The binder covers a surface of a Fur family transcriptional regulator from Thermoproteota that runs from a helical face, across neighbouring strands, to a loop near the end of the chain. All structures and binding outcomes described here are computed, not measured.

Target sequence: MVAASGNVEERLVRLITELRRQGLRVTAQRLTIARIVFENIKDHPSFMEILEKVRQVMPSVSPSTVYNNLQLLEKLGLIKSFDVAGETRYDDTNPHINVVCLDNGKVLDIDHNATSIMDELVKMLGGDKRVYEVVVYAYCGKRGEASGPG

The starting design is a 93-residue minibinder: SPRRIQRIDIDIELAGDSEAIPIVVRRQLRRVARNLGIKIDMEHDGNRVHVTVEAPEDMDADEIEEAVRDVAEHHAEIVARLDREAARARGLQ

Here is the predicted structure of the unmutated complex.
């Protein structure tokens, strides 16, 4: 039972390591919330989606508690966040650029060459601008739409 | 019946002096307000920031203050780091 659990477990080990390096306590609450986040991170969950999942395990948890745990994970560099249509979504920190598909609501990731694309954007801006965040909005469509008759 | 509202006043002294800092912090505090379903207003004078929060009384005020302070300080530090990197690229350091 190693494949999916192992990836989540590796992220939990990283969290424990970072908490200790920062002199922060390793608590059951932090580990429980983080596990739920890491189990779902590839789906780009929203804050409310994470809160709902955490409440299945910790029914009385406050939104503030969950939010502070997410903020901690982001400060430690274990997740990142971005806005989609006024909604905060969460993502892993692998080097990639998020693409928001306006026509179907999906979020795609560009992994290949993301770092070099960011470097080129900085150069095009003159090298003295500070790039805080990059999100691409696109119409993703389906070439030759293979979907069946509807 | 309406829920009772508490007011939380938070004074924060942010590192750095960039004009971008209050802009970025205000944007990030809007995200906090939206995610927690609370009202947040921000005023600033240079690197000093006063945040006013209106939230239901059954929300933990200390947790709300933690969220606000952590977000503001974290994103101010990101801006300050970006400024230092830009200054080094121009040979100012």
């Amino acid at each position: 039972m190693v494949a999916a659990s192992g990836n989540v477990e590796e992220r939990l080990v990283r969290l424990i390591t970072e908490l200790r390096r920062q002199g922060l306590r390793v608590t059951a609450q932090r580990l429980t919330i983080a596990r739920i986040v890491f189990e779902n991170i590839k789906d780009h969950p929203s804050f409310m989606e994470i809160l709902e999942k955490v409440r299945q395990v910790m029914p009385s948890v406050s939104p503030s508690t969950v939010y502070n745990n997410l903020q901690l994970l982001e400060k430690l560099g274990l997740i990142k966040s971005f806005d989609v249509a006024g909604e905060t979504r969460y993502d892993d920190t692998n080097p990639h650029i998020n693409v928001v598909c306006l026509d179907n609501g999906k979020v795609l990731d560009i992994d290949h060459n993301a770092t070099s694309i960011m470097d080129e954007l900085v150069k095009m801006l003159g090298g003295d601008k500070r790039v805080y965040e990059v999100v691409v909005y696109a119409y993703c469509g389906k070439r030759g739409e293979a979907s069946g008759p509807g | 019946s309406p829920r009772r509202i508490q007011r939380i006043d938070i004074d924060i002294e942010l590192a750095g002096d960039s004009e971008a800092i209050p802009i970025v912090v205000r944007r990030q505090l809007r995200r906090v307000a939206r995610n927690l379903g609370i009202k947040i207003d921000m005023e600033h004078d240079g690197n000093r920031v006063h945040v006013t929060v209106e939230a239901p009384e059954d929300m933990d005020a200390d947790e709300i203050e933690e969220a606000v302070r952590d977000v503001a300080e974290h994103h101010a530090e990101i801006v300050a780091r970006l400024d230092r990197e830009a200054a080094r690229a121009r040979g100012l350091q």

The binder's first helix lies against target Tyr67 and the strand carrying target Asp83. Its second helix follows the target from Ser62 to Lys75, and both helices reach target Tyr132. Each mutant makes its changes in the incumbent, the best binder so far.

## Mutant 1

Is there any binding benefit from Arg31Asp with Ala86Ser? Binder Arg31, in the first helix, rests on target Phe82 and forms a salt bridge with target Asp83. Binder Ala86, in the second, touches target Arg130.

None. The pair is a severe predicted liability, and no reliable bound arrangement emerges. An aspartate facing target Asp83 probably turns attraction into repulsion, although the serine may contribute.

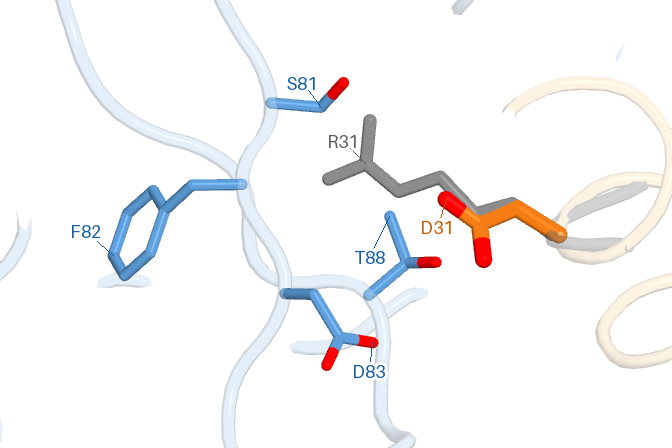
Arg31Asp, with the old side chain in gray, the new one in orange, and target Ser81, Phe82, Asp83 and Thr88 in blue. The close-ups each come from a single predicted structure, whose polar contacts are dashed; the discussion ignores those that don't recur across predictions.

## Mutant 2

What's the verdict on Arg31Tyr with Val71Leu? The same arginine is replaced, along with a second-helix valine that sits against target Gln71.

Unfavourable, with far weaker predicted binding. The binder cannot be placed with confidence. Tyrosine has no positive charge to offer target Asp83, which may explain the loss, but the larger leucine could also crowd its surroundings.

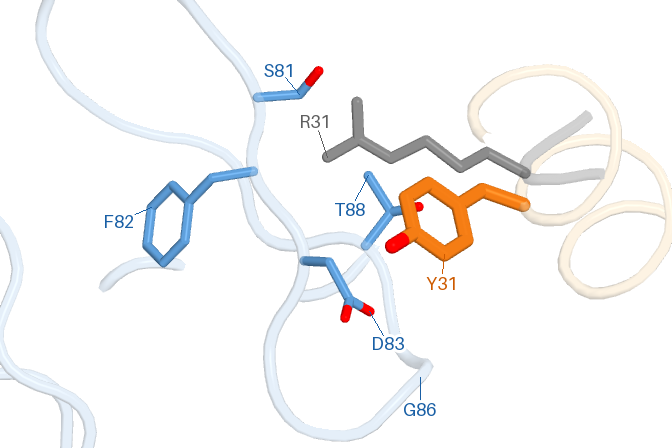
Arg31Tyr beside target Ser81, Phe82, Asp83 and Thr88.

## Mutant 3

How do Leu36Glu and Ile78Val look for binding? Binder Leu36, in the first helix, nestles against target Pro63 and Tyr67, while binder Ile78, in the second, meets target Tyr132.

Poor; modelled binding deteriorates sharply, leaving the docking uncertain. Burying a charge against proline and tyrosine rings is likely to be costly, and the shorter valine may cover target Tyr132 less well.

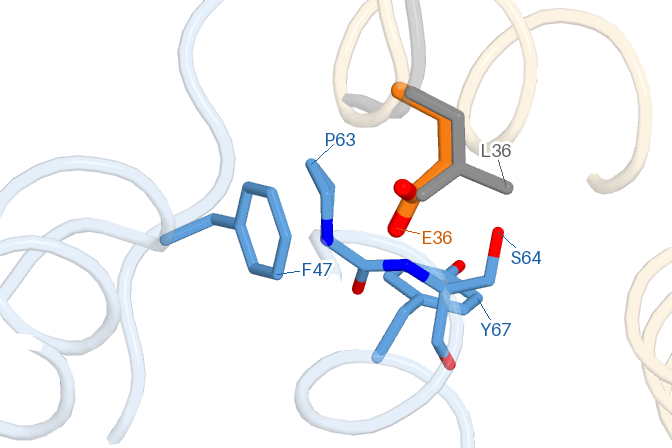
Leu36Glu, overlaid on the incumbent's pose, with target Phe47, Pro63 and Tyr67.

## Mutant 4

Does binding gain from Glu63Arg, Glu66Asp and Asp83Phe, all in the second helix? Binder Glu63 hydrogen-bonds to target Ser62 and Thr65, binder Glu66 touches target Asn68, and binder Asp83 pairs with target Arg130.

No. Predicted binding is far worse, with no dependable complex. Glutamate suits the hydroxyl groups at the start of this target helix, and arginine probably cannot stand in for it, though any of the changes could be responsible.

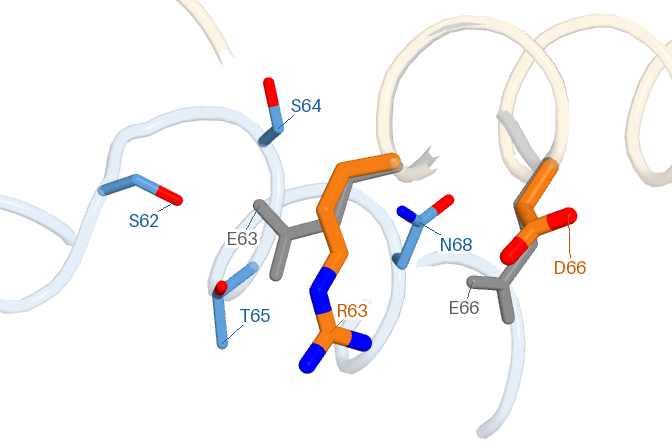
Glu63Arg and Glu66Asp, superimposed on the incumbent's pose, near target Ser62, Thr65 and Asn68.

## Mutant 5

What's the verdict on Ser18Val with His74Tyr? Binder Ser18 lies in a loop with no lasting target contact, and binder His74, in the second helix, leans on target Lys75.

Favourable: predicted binding improves, and both changes enter the incumbent. The tyrosine lies against target Glu74 as well as Lys75, while the valine stays unengaged. Binder Arg90 now reaches target Asp128 and binder Gln93 bonds to the backbone of target Gly126, though binder Ala86 slips off target Arg130. The larger ring's wider coverage is a plausible cause, but it is not tested alone.

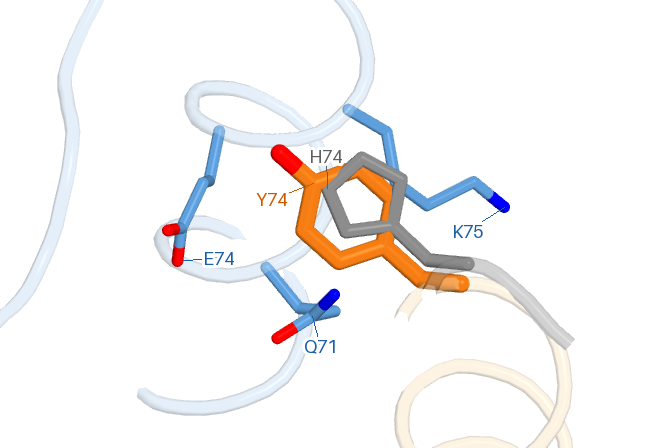
His74Tyr beside target Gln71, Glu74 and Lys75.

## Mutant 6

How do Glu63Gln, Asp70Glu and Val71Phe look for binding? Along the second helix, the old residues respectively hydrogen-bond to target Ser62, Ser64 and Thr65, form a salt bridge with target Lys75, and touch target Gln71.

Poor; computed binding falls steeply, and the binder's placement is unresolved. Neutral glutamine may hold the hydroxyls less firmly, or phenylalanine may be too bulky for the valine's space.

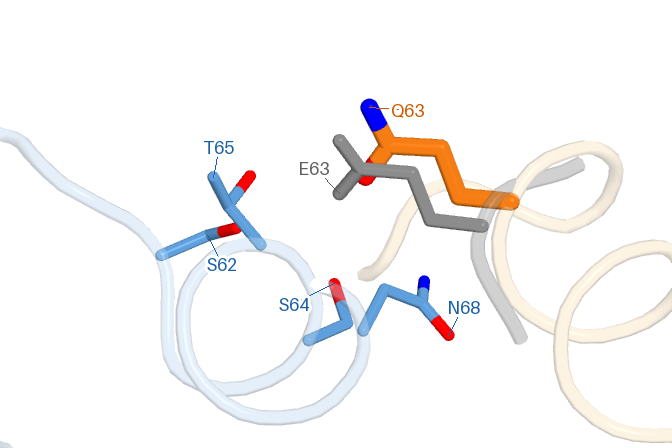
Glu63Gln, laid over the incumbent's pose, with target Ser62, Ser64 and Thr65.

## Mutant 7

Is there any benefit from Val18Ser, Ile21Val and Asp70Asn? Neither binder Val18 nor Ile21, in the first helix, keeps contact with the target, whereas binder Asp70 pairs with target Lys75.

Yes, a predicted benefit, and this mutant becomes the incumbent, with its original Ser18 restored. The asparagine gives up the salt bridge and only grazes target Asn68. That bridge appears dispensable, but the contacts do not explain the gain.

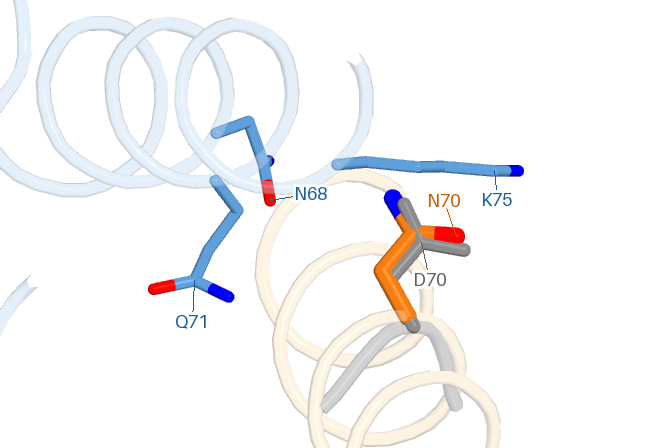
Asp70Asn among target Asn68, Gln71 and Lys75.

## Mutant 8

What's the verdict on Arg31Lys with Leu82Ile? Binder Arg31 now hydrogen-bonds to target Ser81 while bridging to target Asp83. Binder Leu82, in the second helix, rests on target Arg130 and Tyr132.

Unfavourable, with much weaker binding expected. Lysine still touches target Asp83 but loses the salt bridge and hydrogen bond, whereas isoleucine keeps the leucine's partners. Contacts along the target's loop also shift, so the cause is uncertain, but arginine's reach and branched tip probably matter beyond its charge.

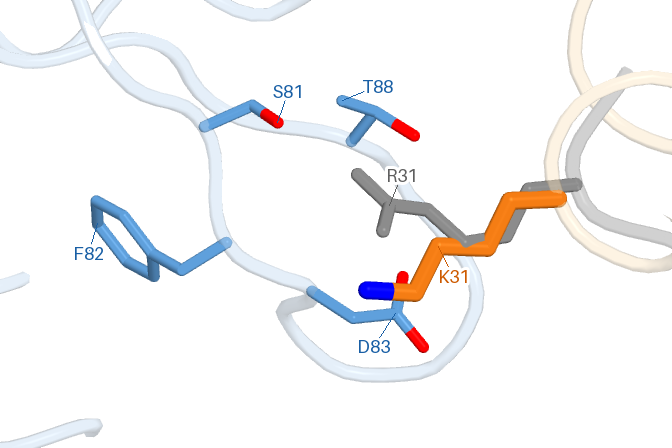
Arg31Lys facing target Ser81, Phe82 and Asp83.

## Mutant 9

How do Gly37Lys, Val71Ser and Tyr74Trp look for binding? The glycine is in a loop without a regular target partner, and the valine touches target Gln71. The tyrosine covers target Glu74 and Lys75, hydrogen-bonding to the former's backbone.

Unremarkable, with predicted binding about unchanged, so the incumbent stays. Tryptophan keeps only target Lys75, serine makes a backbone hydrogen bond with target Gln71, as does binder Ala67, and the new lysine finds no partner. Small gains and losses may cancel.

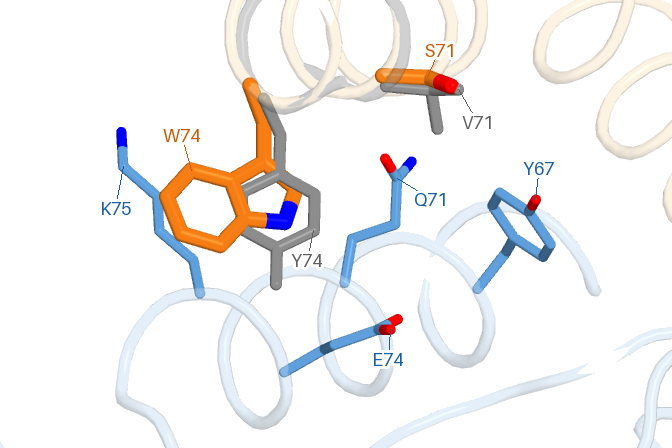
Tyr74Trp and Val71Ser with target Tyr67, Gln71, Glu74 and Lys75.

## Mutant 10

Does binding benefit from Glu66Asn with His75Lys? In the binder's second helix, Glu66 lies against target Asn68, and the histidine hydrogen-bonds to target Tyr132.

No, the pair is a large predicted liability. Lysine keeps that bond and adds a salt bridge to target Glu74, but asparagine scarcely reaches target Asn68, and binder Glu85 leaves target Arg130. Lost packing may outweigh the new bridge, though the contacts hardly account for so large a drop.

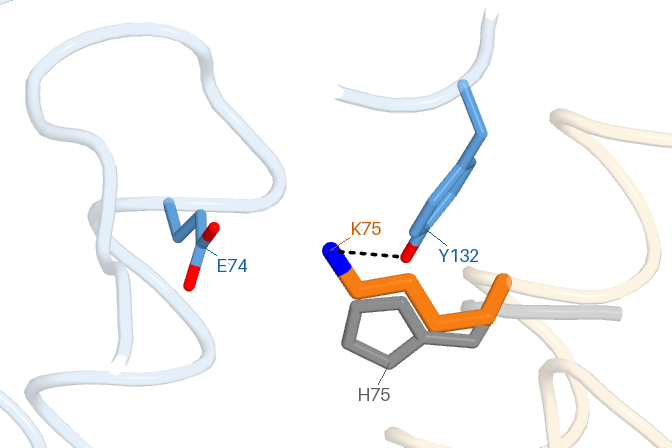
His75Lys with target Glu74 and Tyr132.

## Mutant 11

What's the verdict on Asn35Asp, Met59Ile and Leu82Met? Binder Asn35, in the first helix, sits against target Phe47 and Tyr67 and hydrogen-bonds to target Thr88. The loop methionine brushes target Ser64, and the leucine covers target Arg130 and Tyr132.

Unfavourable, with weaker modelled binding. Each new residue keeps its predecessor's contacts, yet the salt bridge from binder Arg31 to target Asp83 disappears, among other shifts. A negative charge beside aromatic rings may be poorly solvated and could distract the nearby arginine.

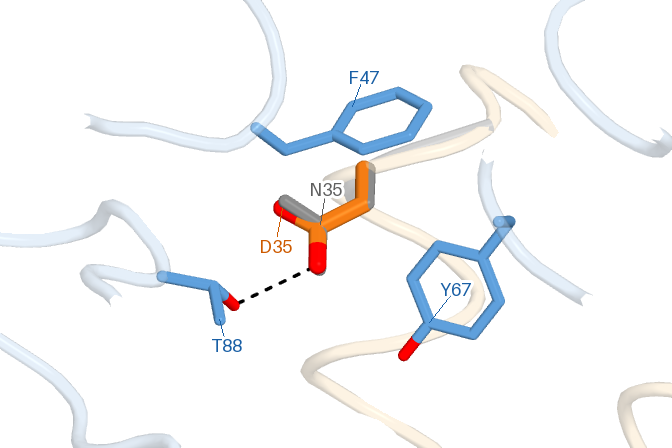
Asn35Asp among target Phe47, Tyr67 and Thr88.

## Mutant 12

How do Glu63Asp and Tyr74Asn look for binding? The glutamate bonds to target Ser62 and Thr65, and the tyrosine spans target Glu74 and Lys75.

Poor; predicted binding deteriorates greatly. Aspartate keeps contact with target Ser64 and a backbone bond to target Asn68 but misses target Ser62 and Thr65. Asparagine only skims the tyrosine's partners. Both replacements seem too short, and their effects cannot be separated.

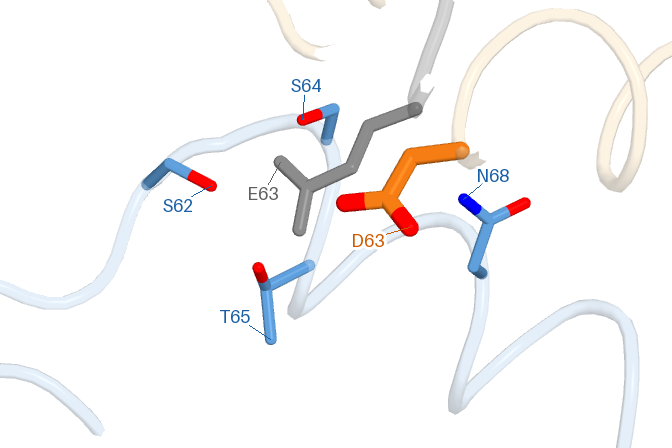
Glu63Asp near target Ser62, Ser64, Thr65 and Asn68.

## Mutant 13

Is anything gained from Arg34Asn, Glu63Leu and Leu82Val? Binder Arg34, in the first helix, pairs with target Asp83 and bonds to the backbone of target Gly86. The glutamate holds target Ser62 and Thr65, and the leucine meets target Arg130 and Tyr132.

Nothing. The set weakens predicted binding. Asparagine merely brushes target Gly86, the new leucine touches target Ser64 without the side-chain hydrogen bonds, and valine loses target Tyr132. Each loss could contribute.

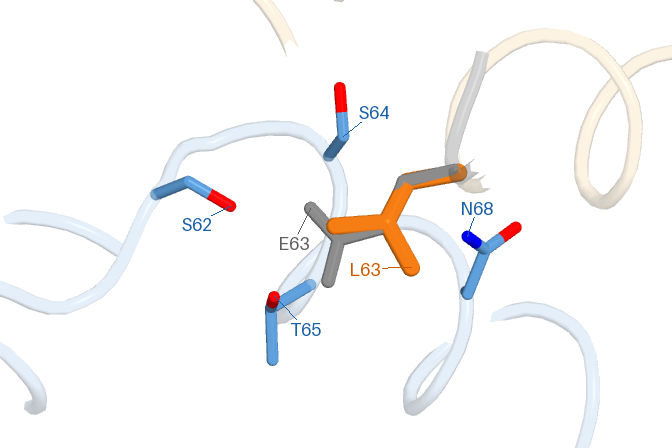
Glu63Leu beside target Ser62, Ser64 and Thr65.

## Mutant 14

What's the verdict on Leu36Val, Glu85Asp and Ala86Lys? The leucine fits against target Pro63 and Tyr67. Late in the second helix, the glutamate touches target Arg130, and the alanine grazes target Asp128 and Arg130.

Unfavourable, with far weaker computed binding and no trustworthy placement. Valine is nonpolar but may be too short to fill the leucine's space. A lysine near target Arg130 could also be repelled.

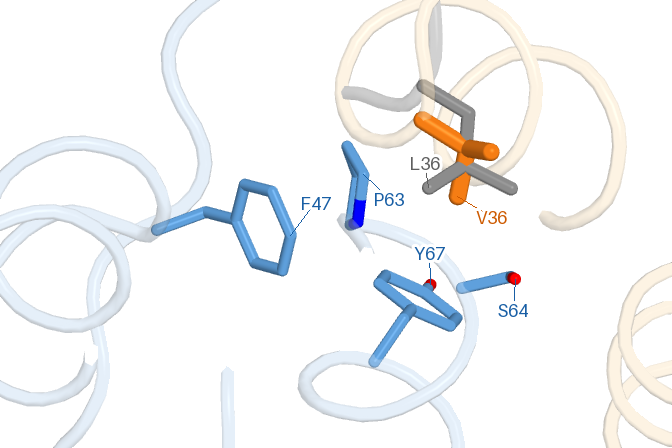
Leu36Val, overlaid on the incumbent's pose, with target Phe47, Pro63 and Tyr67.

## Mutant 15

How do Glu63Ser, Tyr74Arg and Ile78Trp look for binding? The old residues line the second helix, meeting target Ser62 and Thr65, target Glu74 and Lys75, and target Tyr132, respectively.

Poor; expected binding drops heavily, and no convincing complex appears. Serine probably lacks the glutamate's reach, arginine may repel target Lys75, and tryptophan may crowd target Tyr132.

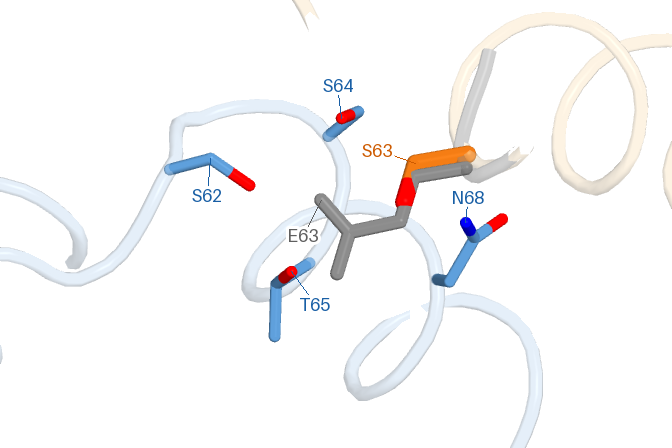
Glu63Ser, superimposed on the incumbent's pose, near target Ser62, Ser64 and Thr65.

## Mutant 16

Is there any benefit from Pro22Met, Val71Ser and Asp83Glu? The valine touches target Gln71, while binder Pro22, in the first helix, and binder Asp83 have no persistent target contact in the incumbent.

Yes, a predicted benefit, and all three changes are kept. Serine only brushes target Gln71, and the other new residues remain unengaged. Binder Ala67 gains a backbone bond to target Gln71, binder Arg31 shifts its packing from target Asp83 to Thr88, and binder His75 loses its bond to target Tyr132. Serine may let the helix settle closer, but it also appears in the neutral mutant 9, so replacing the proline could matter too.

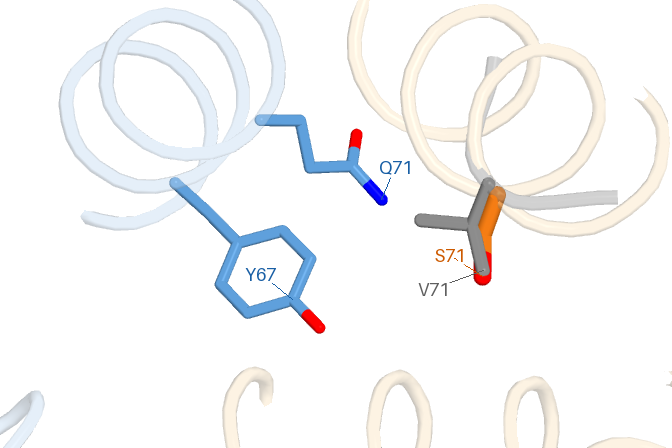
Val71Ser beside target Tyr67 and Gln71.

## Mutant 17

What's the verdict on Leu82Val with Glu85Val? Both old residues lie against target Arg130, and the leucine also reaches target Tyr132.

Unfavourable, with weaker predicted binding. Binder Val85 still touches target Arg130, but binder Val82 has no lasting hold on the target. As in mutant 13, valine seems too short to reach target Tyr132.

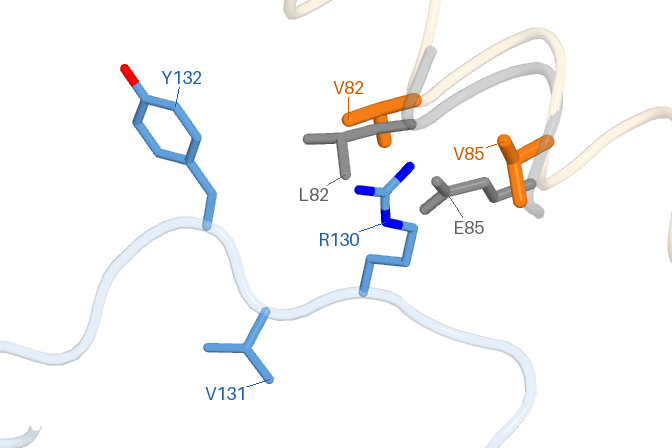
Leu82Val and Glu85Val with target Arg130, Val131 and Tyr132.

## What this target wants

The best design overall is mutant 16, predicted to bind far better than the start, with a confidently modelled interface. It carries Ile21Val, Pro22Met, Asp70Asn, Val71Ser, His74Tyr and Asp83Glu.

Final sequence: SPRRIQRIDIDIELAGDSEAVMIVVRRQLRRVARNLGIKIDMEHDGNRVHVTVEAPEDMDADEIEEAVRNSAEYHAEIVARLEREAARARGLQ

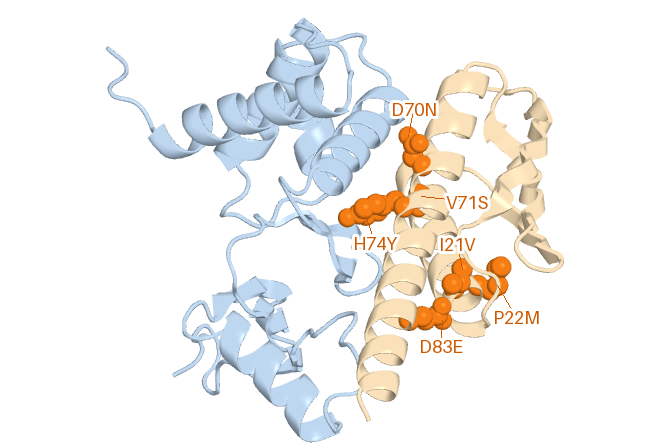
The whole final complex, with the target in pale blue, the binder in pale orange, and side chains that differ from the start as orange spheres.

Because every mutant combines changes, preferences at single positions are inferences. On the binder's first helix, the predictions favour arginines at 31 and 34 for target Asp83, a neutral asparagine at 35 against target Phe47, Tyr67 and Thr88, and leucine at 36 against target Pro63 and Tyr67.

On the second helix, they favour glutamate at 63 for target Ser62 and Thr65, glutamate at 66 against target Asn68, and a large aromatic ring at 74 over target Lys75. Isoleucine at 78 and leucine at 82 supply nonpolar cover for target Tyr132. Position 70 can do without its salt bridge, and 71 accepts a small polar residue.

The predictions weigh against negative charge at binder positions 31, 35 and 36, extra bulk at 71, and shorter side chains at 31, 36, 63 and 82, even when the replacement keeps the same charge or nonpolar character.